Target, 6,7-dimethyl-8-ribityllumazine synthase from Alphaproteobacteria (possibly one domain of it): MKFLIVVSDYYKGISSGLLSGASDVLNSKKIEFDTLLVPGAFEIPLAISCKIKANKGIYDGYIALGCIIKGQTYHFELISNESIRAISSLMLKHSLPIGYGIITCYNMDEAKERSGKNNKNKGAEAAIACVNMQKICRNINLISS
Binder at the start, a 94-residue minibinder: GEEEKKETEELKEFAEKIQQEIERRIEKFAKGELGKNEDASPSPNEQVFFFAIGLLLNIEGDDKKSKKKRKEIRKLVKIYLKKILDDYKKAKSN

Structure prediction before any mutation:
């Protein structure tokens, strides 16, 4: 069983914390993973889509990690909605687990809280969700006719 | 049959309502109205729920194996739906 973690490194400290949280969950469950860095959260759904097409059957699940901090950009709401819809569409189309760990917050302090060594790490939560989705897949495949 | 299709359609309607709730949270966040303990992003339970709906909709066929798989997935979808609704109640209580 192997997962792909797609992580935006726009906020390098936050991304490092999210990746650490996700990696700890996967290591604790002895799940192998690769890491792919992208420049920003907006690129994450496209990168997953490309990897699904290019690497058919290699990955049993995906984990999207990133951070969007409300700033001066007019496109904040659009980017947040587009990321969620794109990931939901990929899961529906391909029946593939995708854990969602893109933080949306008002400031760096909130981002740090949600990417730290605590029970609020969104990277860890996304990894757990992806593991649970994959557990559902395995249980369904074990149902005999 | 007819009862299975009706049940699946009802679950799809819940999926749409939950998607609308997530979009409402993003809109609330964009306005600066989201509380400190609220999150605009999908919760783990919401994420698993949408995945399970996707599995249900992608299993086609009238054979016994397909019907059994869809029945088990509908059970899981309902479990996660209950978790989501319970989470929403807790959020309103705080």
């Amino acid at each position: 069983m192997k997962f792909l973690i797609v992580v935006s490194d726009y906020y390098k400290g936050i991304s490092s914390g999210l990746l650490s949280g996700a990696s700890d969950v996967l290591n604790s469950k002895k799940i192998e993973f690769d890491t792919l860095l992208v420049p920003g959260a907006f690129e994450i759904p496209l990168a997953i889509s490309c990897k699904i097409k290019a690497n058919k059957g290699i990955y049993d699940g995906y984990i999207a990690l990133g951070c969007i901090i409300k700033g001066q950009t007019y496109h904040f709401e659009l980017i947040s909605n587009e990321s969620i819809r794109a990931i939901s569409s990929l899961m529906l189309k391909h029946s593939l687990p995708i854990g969602y760990g893109i933080i949306t917050c008002y400031n760096m302090d909130e981002a740090k809280e949600r990417s730290g060594k605590n029970n609020k790490n969104k990277g860890a939560e996304a990894a757990i969700a992806c593991v649970n989705m994959q557990k559902i897949c395995r249980n369904i495949n074990l149902i005999s006719s | 049959g007819e009862e299975e299709k009706k049940e699946t359609e009802e679950l799809k309607e819940f999926a749409e309502k939950i998607q609308q709730e997530i979009e409402r949270r993003i809109e609330k966040f964009a306005k600066g109205e989201l509380g400190k303990n609220e999150d605009a992003s999908p919760s783990p339970n919401e994420q698993v729920f949408f995945f399970a709906i996707g599995l249900l909709l992608n299993i086609e066929g009238d054979d016994k194996k397909s019907k059994k798989k869809r029945k088990e997935i509908r059970k899981l979808v309902k479990i996660y739906l209950k978790k989501i609704l319970d989470d929403y109640k807790k959020a309103k209580s705080n």

The target enzyme makes the direct precursor of riboflavin. The binder is a bundle of three helices, and all three meet the target. Helix 1 lies near the target's F76, E77, N81 and I84. The loop after it runs past Y100, T104, R114 and K122. Helix 2 crosses the middle of the site, where its F51 sits among the target's M91, L96, P97, M133 and C137. Helix 3 covers I136, I140 and I143. The site is therefore mixed: greasy in the middle and along helix 3, with charged and polar groups around the loop.

Every structure and every binding effect described here is a computed prediction, not a laboratory measurement. Each round alters the best design so far, called the incumbent.

Round 1

Problem: The swap is E27K, on helix 1. The binder's E27 only grazes the target's E77, and the swap reverses its charge. Does a positive charge facing a negative one help?

Solution: No real change is predicted, and the incumbent stays. K27 makes the same faint contact with E77 that the glutamate did. Opposite charges attract, but this contact is probably too slight for the charge to matter.

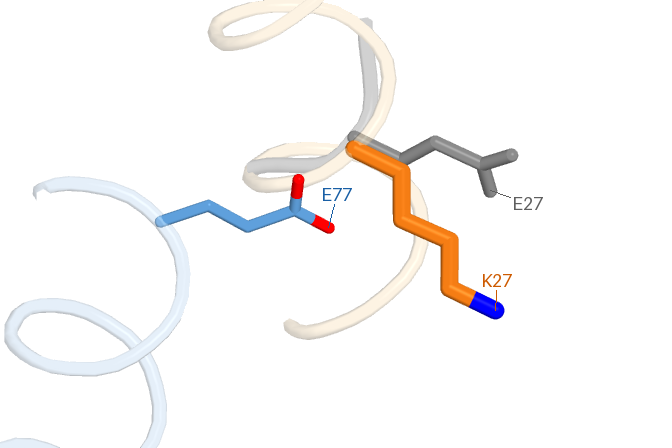
Close-up of E27K, with the old side chain in gray, the new one in orange and the target's E77 in blue. Here and below, any dashes link polar atoms that lie close in one sampled model; the text goes by what most predictions agree on, which may be fewer bonds.

Round 2

Problem: Four swaps come together: F29N on helix 1, E38Y and D39S in the loop, and P44A at the start of helix 2. F29 lies against the target's K70, F76, T104, C105 and Y106, and its backbone hydrogen-bonds to Y106. E38 offers a backbone hydrogen bond to R114, D39 forms a salt bridge with K122, and P44 rests on E125. Can the design afford to give up a large ring and a salt bridge?

Solution: The new design is a better predicted binder, by a plain margin, and becomes the incumbent. N29 keeps only light contact with the strand around T104, and S39 merely brushes R114 and K122. Y38 retains the backbone hydrogen bond to R114. A44 gains a backbone hydrogen bond to E125 and also touches A129. One likely contributor is the loss of proline, which limits backbone hydrogen bonding, but nothing here separates the four swaps.

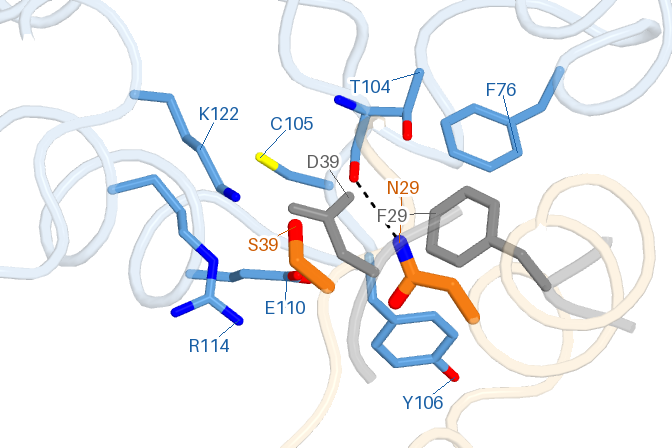
Close-up of F29N and D39S, with the target's F76, T104, C105, Y106, E110, R114 and K122.

Round 3

Problem: K68Q sits on helix 3, where the binder's K68 lies along the target's I143. Is the lysine's charge needed?

Solution: Predicted binding holds level, so the incumbent is kept. Q68 still lies along I143. Both side chains are long and flexible, which may be all this contact asks for.

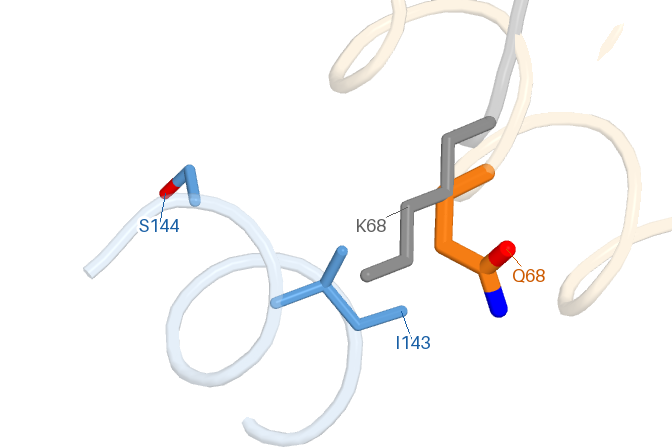
Close-up of K68Q, with the target's I143 and S144.

Round 4

Problem: L76Y is also on helix 3. The binder's L76 makes a purely greasy contact with the target's I136. What happens when an aromatic ring with a hydroxyl takes its place?

Solution: This single swap is predicted to stabilize the complex, again by a plain margin, and it is carried forward in the new incumbent. Y76 still rests against I136 and adds a hydrogen bond to N139. The likely reason is that the position borders both greasy and polar groups, and tyrosine can serve both.

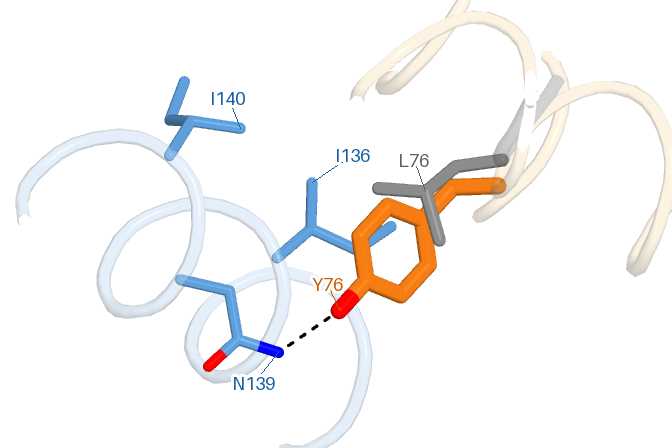
Close-up of L76Y, with the target's I136, N139 and I140.

Round 5

Problem: I26E and A30S on helix 1, K36P in the loop and Y76L on helix 3 are made together. I26 lies against the target's E77 and N81. A30 touches F76 and E77, and its backbone hydrogen-bonds to K70. K36 grazes R114, while Y76 has the I136 and N139 contacts just described. Which of these matter?

Solution: The combination is predicted to bind more weakly, and the incumbent stands. E26 has no lasting contact, S30 only skims Y106, P36 only skims K120, and L76 keeps I136 but loses N139. A glutamate at 26 would place a negative charge near the target's E77, a plausible source of trouble, though the four effects can't be told apart.

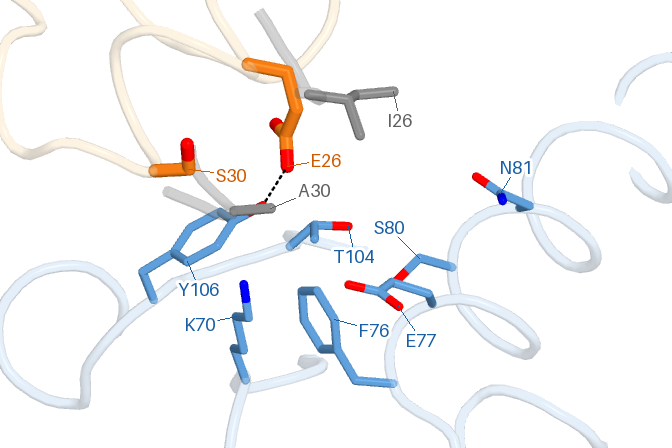
Close-up of A30S and I26E, with the target's K70, F76, E77, S80, N81, T104 and Y106.

Round 6

Problem: E23P and A30G on helix 1 join G54A and L55F on helix 2. E23 forms a salt bridge with the target's R85, A30 has its K70, F76 and E77 contacts, G54 grazes L92, and L55 rests on S95. Does more bulk on helix 2 pay for the changes on helix 1?

Solution: It does not: a large predicted loss follows, and the incumbent is unchanged. F55 reaches I136, C137 and I140, and A54 meets L92, so helix 2 gains contacts. P23 touches N81 but has no salt bridge, and G30 loses its hold on K70. Proline and glycine both tend to disturb helices, which may be part of the cause, but the swaps are not separated.

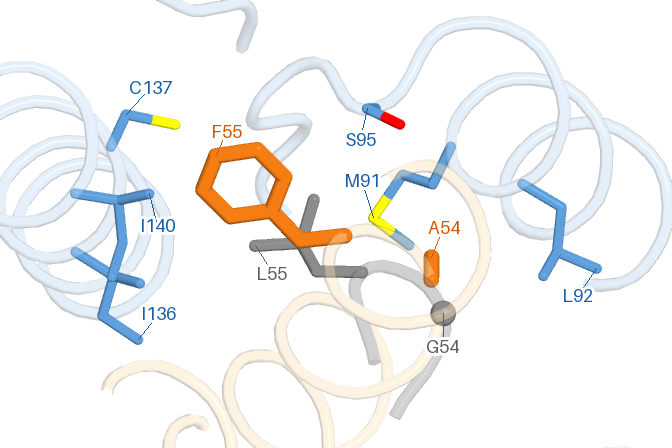
Close-up of L55F and G54A, with the target's M91, L92, S95, I136, C137 and I140.

Round 7

Problem: Now A30G is made alone. The binder's A30 lies against the target's F76 and E77 and offers a backbone hydrogen bond to K70. How much does its small methyl group contribute?

Solution: Very little, it seems, for the prediction is essentially unchanged and the incumbent remains. G30 gives up the F76 and E77 contacts but keeps the backbone hydrogen bond to K70. That bond doesn't depend on the side chain, which may be why the swap is tolerated.

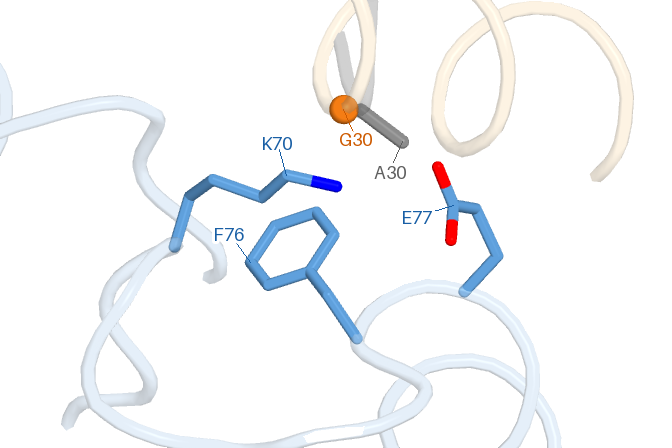
Close-up of A30G, with the target's K70, F76 and E77.

Round 8

Problem: N58E falls near the end of helix 2. The binder's N58 uses its side chain to hydrogen-bond to the backbone of the target's L92. Is that bond essential?

Solution: Apparently not, since the swap is predicted to be neutral and the incumbent is kept. E58 loses the bond and only brushes S95. The contacts alone don't explain why the loss costs nothing.

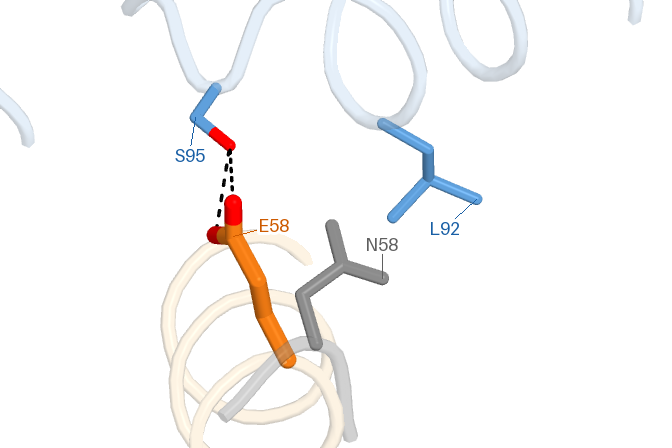
Close-up of N58E, with the target's L92 and S95.

Round 9

Problem: I26G on helix 1, G32L in the loop, G54L on helix 2 and Y76Q on helix 3 are tried at once. I26 rests on the target's E77 and N81, G32 skims Y106, G54 skims L92, and Y76 holds I136 and N139. Can new leucines make up for a lost isoleucine and tyrosine?

Solution: The set is a poorer predicted binder, and the incumbent stays. G26 is left with a glancing touch on Y106, and L32 finds no stable partner. L54 does reach L92, while Q76 keeps I136 but not N139. Losing the greasy side chain at 26 is one possible reason among four.

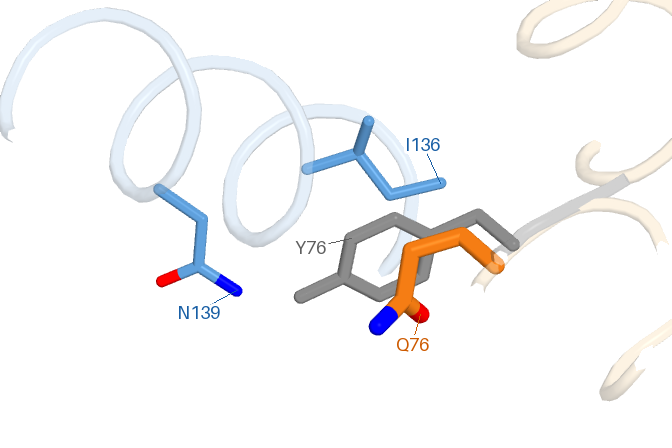
Close-up of Y76Q, with the target's I136 and N139.

Round 10

Problem: A40Y puts a large ring in the loop, where the binder's A40 just grazes the target's T104. Does the extra reach help?

Solution: The swap is predicted to diminish binding, and the incumbent holds. This comes despite new backbone hydrogen bonds between Y40 and T104, so the listed contacts don't explain the result. The tyrosine's size, in a spot that held a very small side chain, is a reasonable suspect.

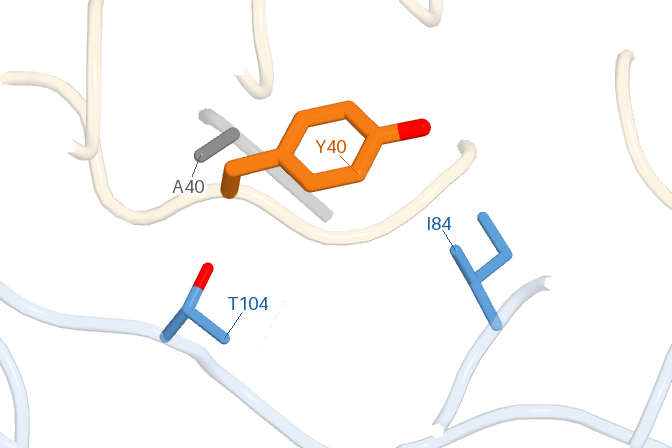
Close-up of A40Y, with the target's I84 and T104.

Round 11

Problem: E27Y returns to helix 1, where the binder's E27 grazes the target's E77. Would an aromatic ring do more than a charge?

Solution: Predicted binding doesn't shift, and the incumbent is retained. Y27 touches E77 as lightly as before. Acidic, basic and aromatic side chains all give the same result here, which suggests a position at the margin of the interface.

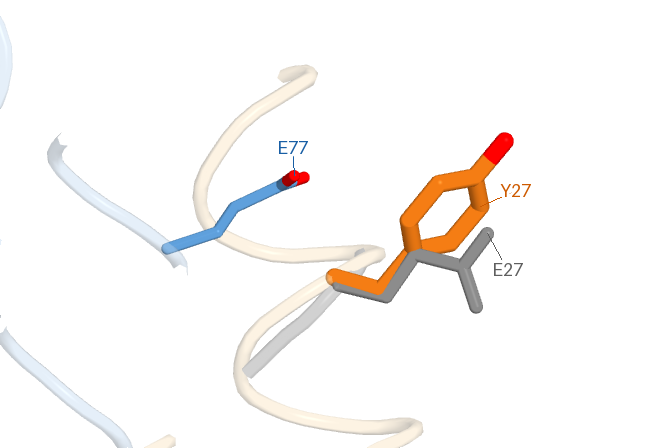
Close-up of E27Y, with the target's E77.

Round 12

Problem: A30V on helix 1, A40Y in the loop, V48I on helix 2 and Y80F on helix 3 go in together. A30 touches the target's F76 and E77 and has its backbone bond to K70. A40 skims T104, V48 lies on A129 and N132, and Y80 hydrogen-bonds to N132. Do three larger side chains offset one lost hydroxyl?

Solution: Binding is predicted to be far weaker, and the incumbent survives. V30 and I48 keep the old contacts. Y40 now meets T104, C105, E110 and R114, with a hydrogen bond to E110, while F80 loses N132 and only brushes I136. Y40 was already unfavorable alone, and phenylalanine lacks the hydroxyl to replace the lost bond, but the shares remain unknown.

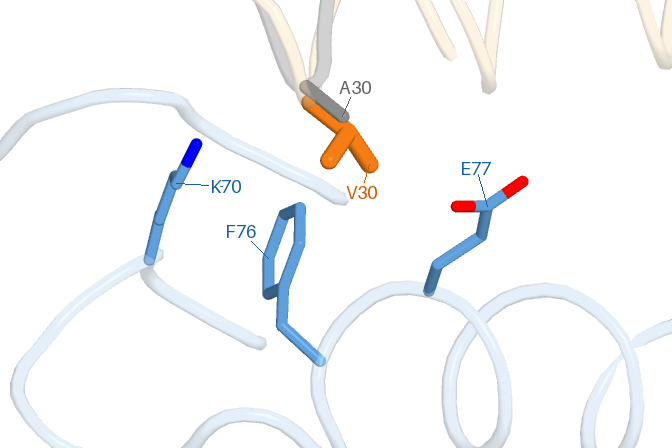
Close-up of A30V, with the target's K70, F76 and E77.

Round 13

Problem: Y76N is a single swap on helix 3. The binder's Y76 rests on the target's I136 and hydrogen-bonds to N139. Does asparagine do as well?

Solution: It does, as far as the prediction can tell: no meaningful difference appears, and the incumbent stays. N76 still touches I136 but loses the bond to N139. That bond is therefore not indispensable, and a polar side chain of either kind may suit this mixed spot.

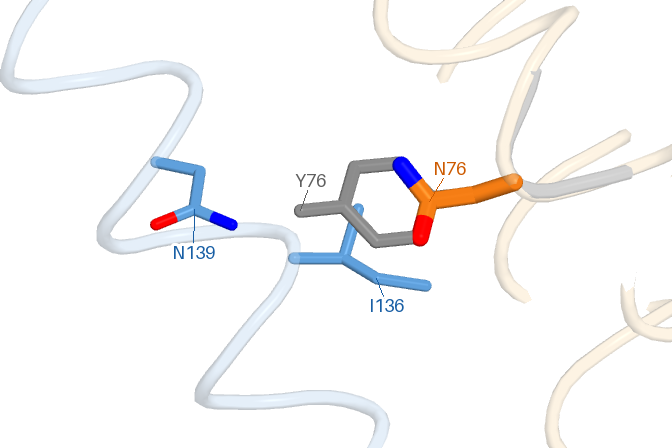
Close-up of Y76N, with the target's I136 and N139.

Round 14

Problem: E27V on helix 1, Y38M and P42K in the loop, and A44L on helix 2 are combined. E27 skims the target's E77, Y38 gives R114 a backbone hydrogen bond, P42 sits against I84 and Y100, and A44 has its backbone bond to E125 plus contact with A129. Is a greasier edge useful?

Solution: The complex is predicted to be destabilized, and the incumbent is kept. V27 has no lasting contact, M38 and K42 are reduced to light touches on R114 and I84, and L44 swaps E125 for I128. Replacing proline with a charged lysine beside I84 and Y100 may hurt, but the other swaps could be responsible too.

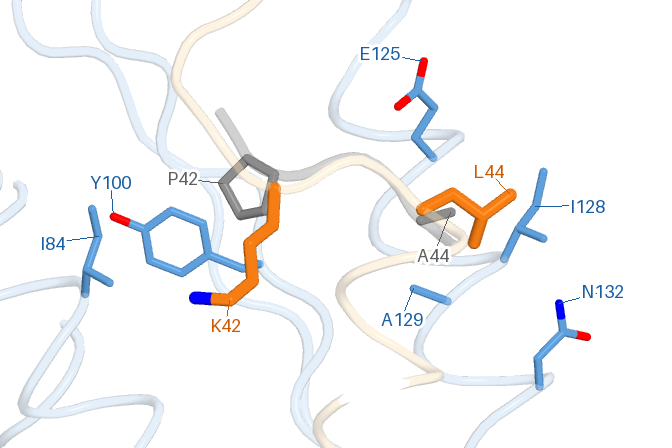
Close-up of A44L and P42K, with the target's I84, Y100, E125, I128, A129 and N132.

Round 15

Problem: G32L and K36Y in the loop are joined by G54D and L55Y on helix 2. G32 skims the target's Y106, K36 skims R114, G54 skims L92, and L55 rests on S95. Does a ring at 55 work in this company?

Solution: A large loss is predicted, and the incumbent remains. Y55 reaches I136, C137 and I140, and D54 touches L92, but L32 and Y36 find no stable partners. Extra contact clearly isn't enough. An acid at 54 beside greasy L92 is a possible cost, though not an isolated one.

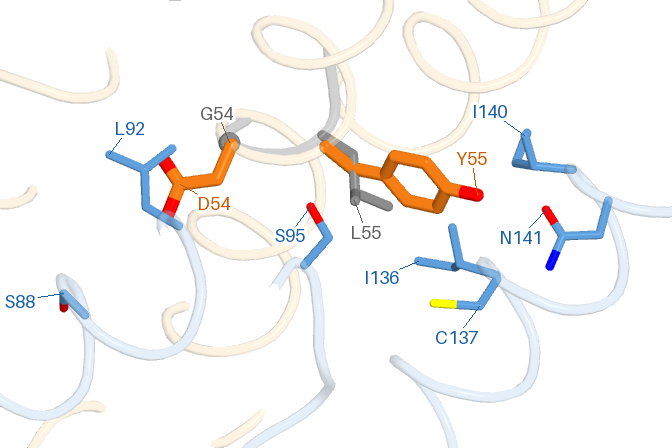
Close-up of L55Y and G54D, with the target's S88, L92, S95, I136, C137, I140 and N141.

Round 16

Problem: F51D changes the middle of helix 2. The binder's F51 is surrounded by the target's M91, S95, L96, P97, M133 and C137. Can a small acid live there?

Solution: This one swap is predicted to bind much more weakly, so the incumbent stays. D51 still touches M91, P97 and M133 and gains a hydrogen bond to the backbone of I98. That bond probably can't repay the cost of putting a charge where a greasy ring had been.

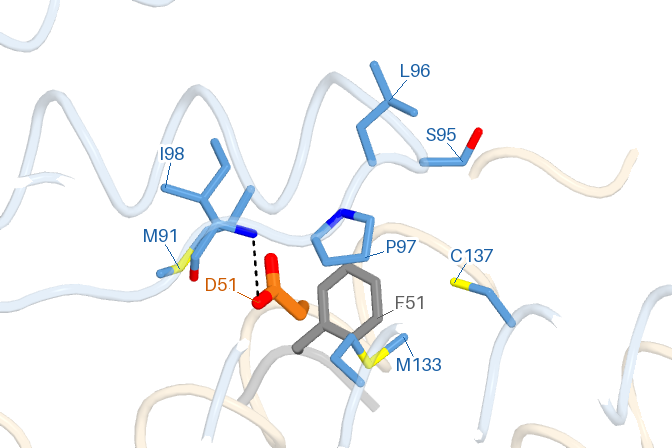
Close-up of F51D, with the target's M91, S95, L96, P97, I98, M133 and C137.

Round 17

Problem: E23Y on helix 1, G32M and S41Q in the loop, and A44N on helix 2 are made together. E23 pairs with the target's R85, G32 skims Y106, S41 lies against K122, and A44 has its E125 and A129 contacts. Do longer loop side chains help?

Solution: A predicted loss follows, and the incumbent is unchanged. Q41 hydrogen-bonds to T104 and R114, M32 rests on Y106, and N44 keeps all of A44's contacts. Y23, however, can't form a salt bridge with R85. That may contribute, but no swap can be blamed alone.

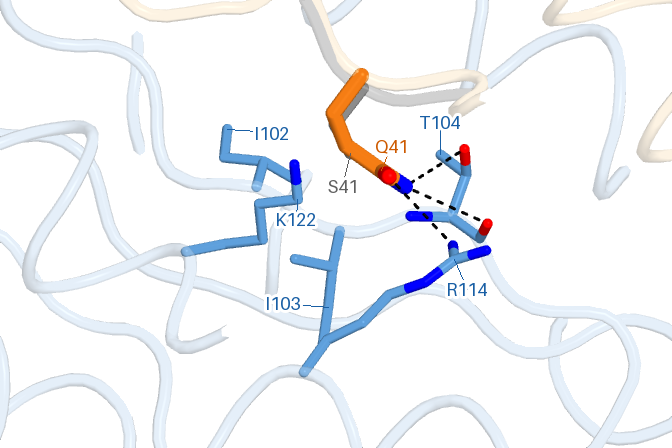
Close-up of S41Q, with the target's I102, I103, T104, R114 and K122.

The best design is thus the incumbent from round 4, which carries F29N, E38Y, D39S, P44A and L76Y: GEEEKKETEELKEFAEKIQQEIERRIEKNAKGELGKNYSASPSANEQVFFFAIGLLLNIEGDDKKSKKKRKEIRKYVKIYLKKILDDYKKAKSN

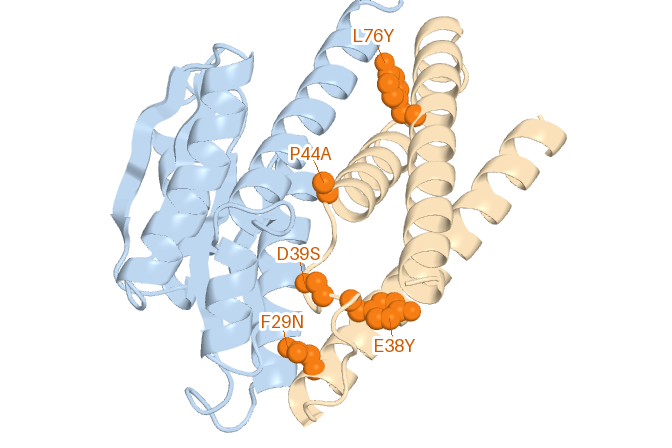
The whole final complex, with the target in pale blue, the binder in pale orange and the side chains that differ from the start as orange spheres.

What does this target want from a binder? The predictions favor a large greasy side chain at binder position 51, among the target's M91, L96, P97, M133 and C137, and an acid there is strongly disfavored. At 76, beside I136 and N139, tyrosine is favored over leucine, and asparagine matches it. At 40, near T104, a small residue is preferred to tyrosine.

Other lessons are less certain because the swaps came in groups. Keeping leucine at 55 looks prudent, as both aromatic replacements sat in heavily losing sets, each alongside a change at 54. Isoleucine at 26, glutamate at 23 facing R85, proline at 42 and alanine at 44 also look worth keeping, since every set that replaced them lost. The gain from round 2 belongs to its four swaps jointly.

Some positions are forgiving: 27 accepts lysine or tyrosine, 30 accepts glycine, 58 accepts glutamate and 68 accepts glutamine. The broadest caution is that more contacts don't guarantee a better prediction. Bulk in the loop or at 55 brought new contacts and still came with losses.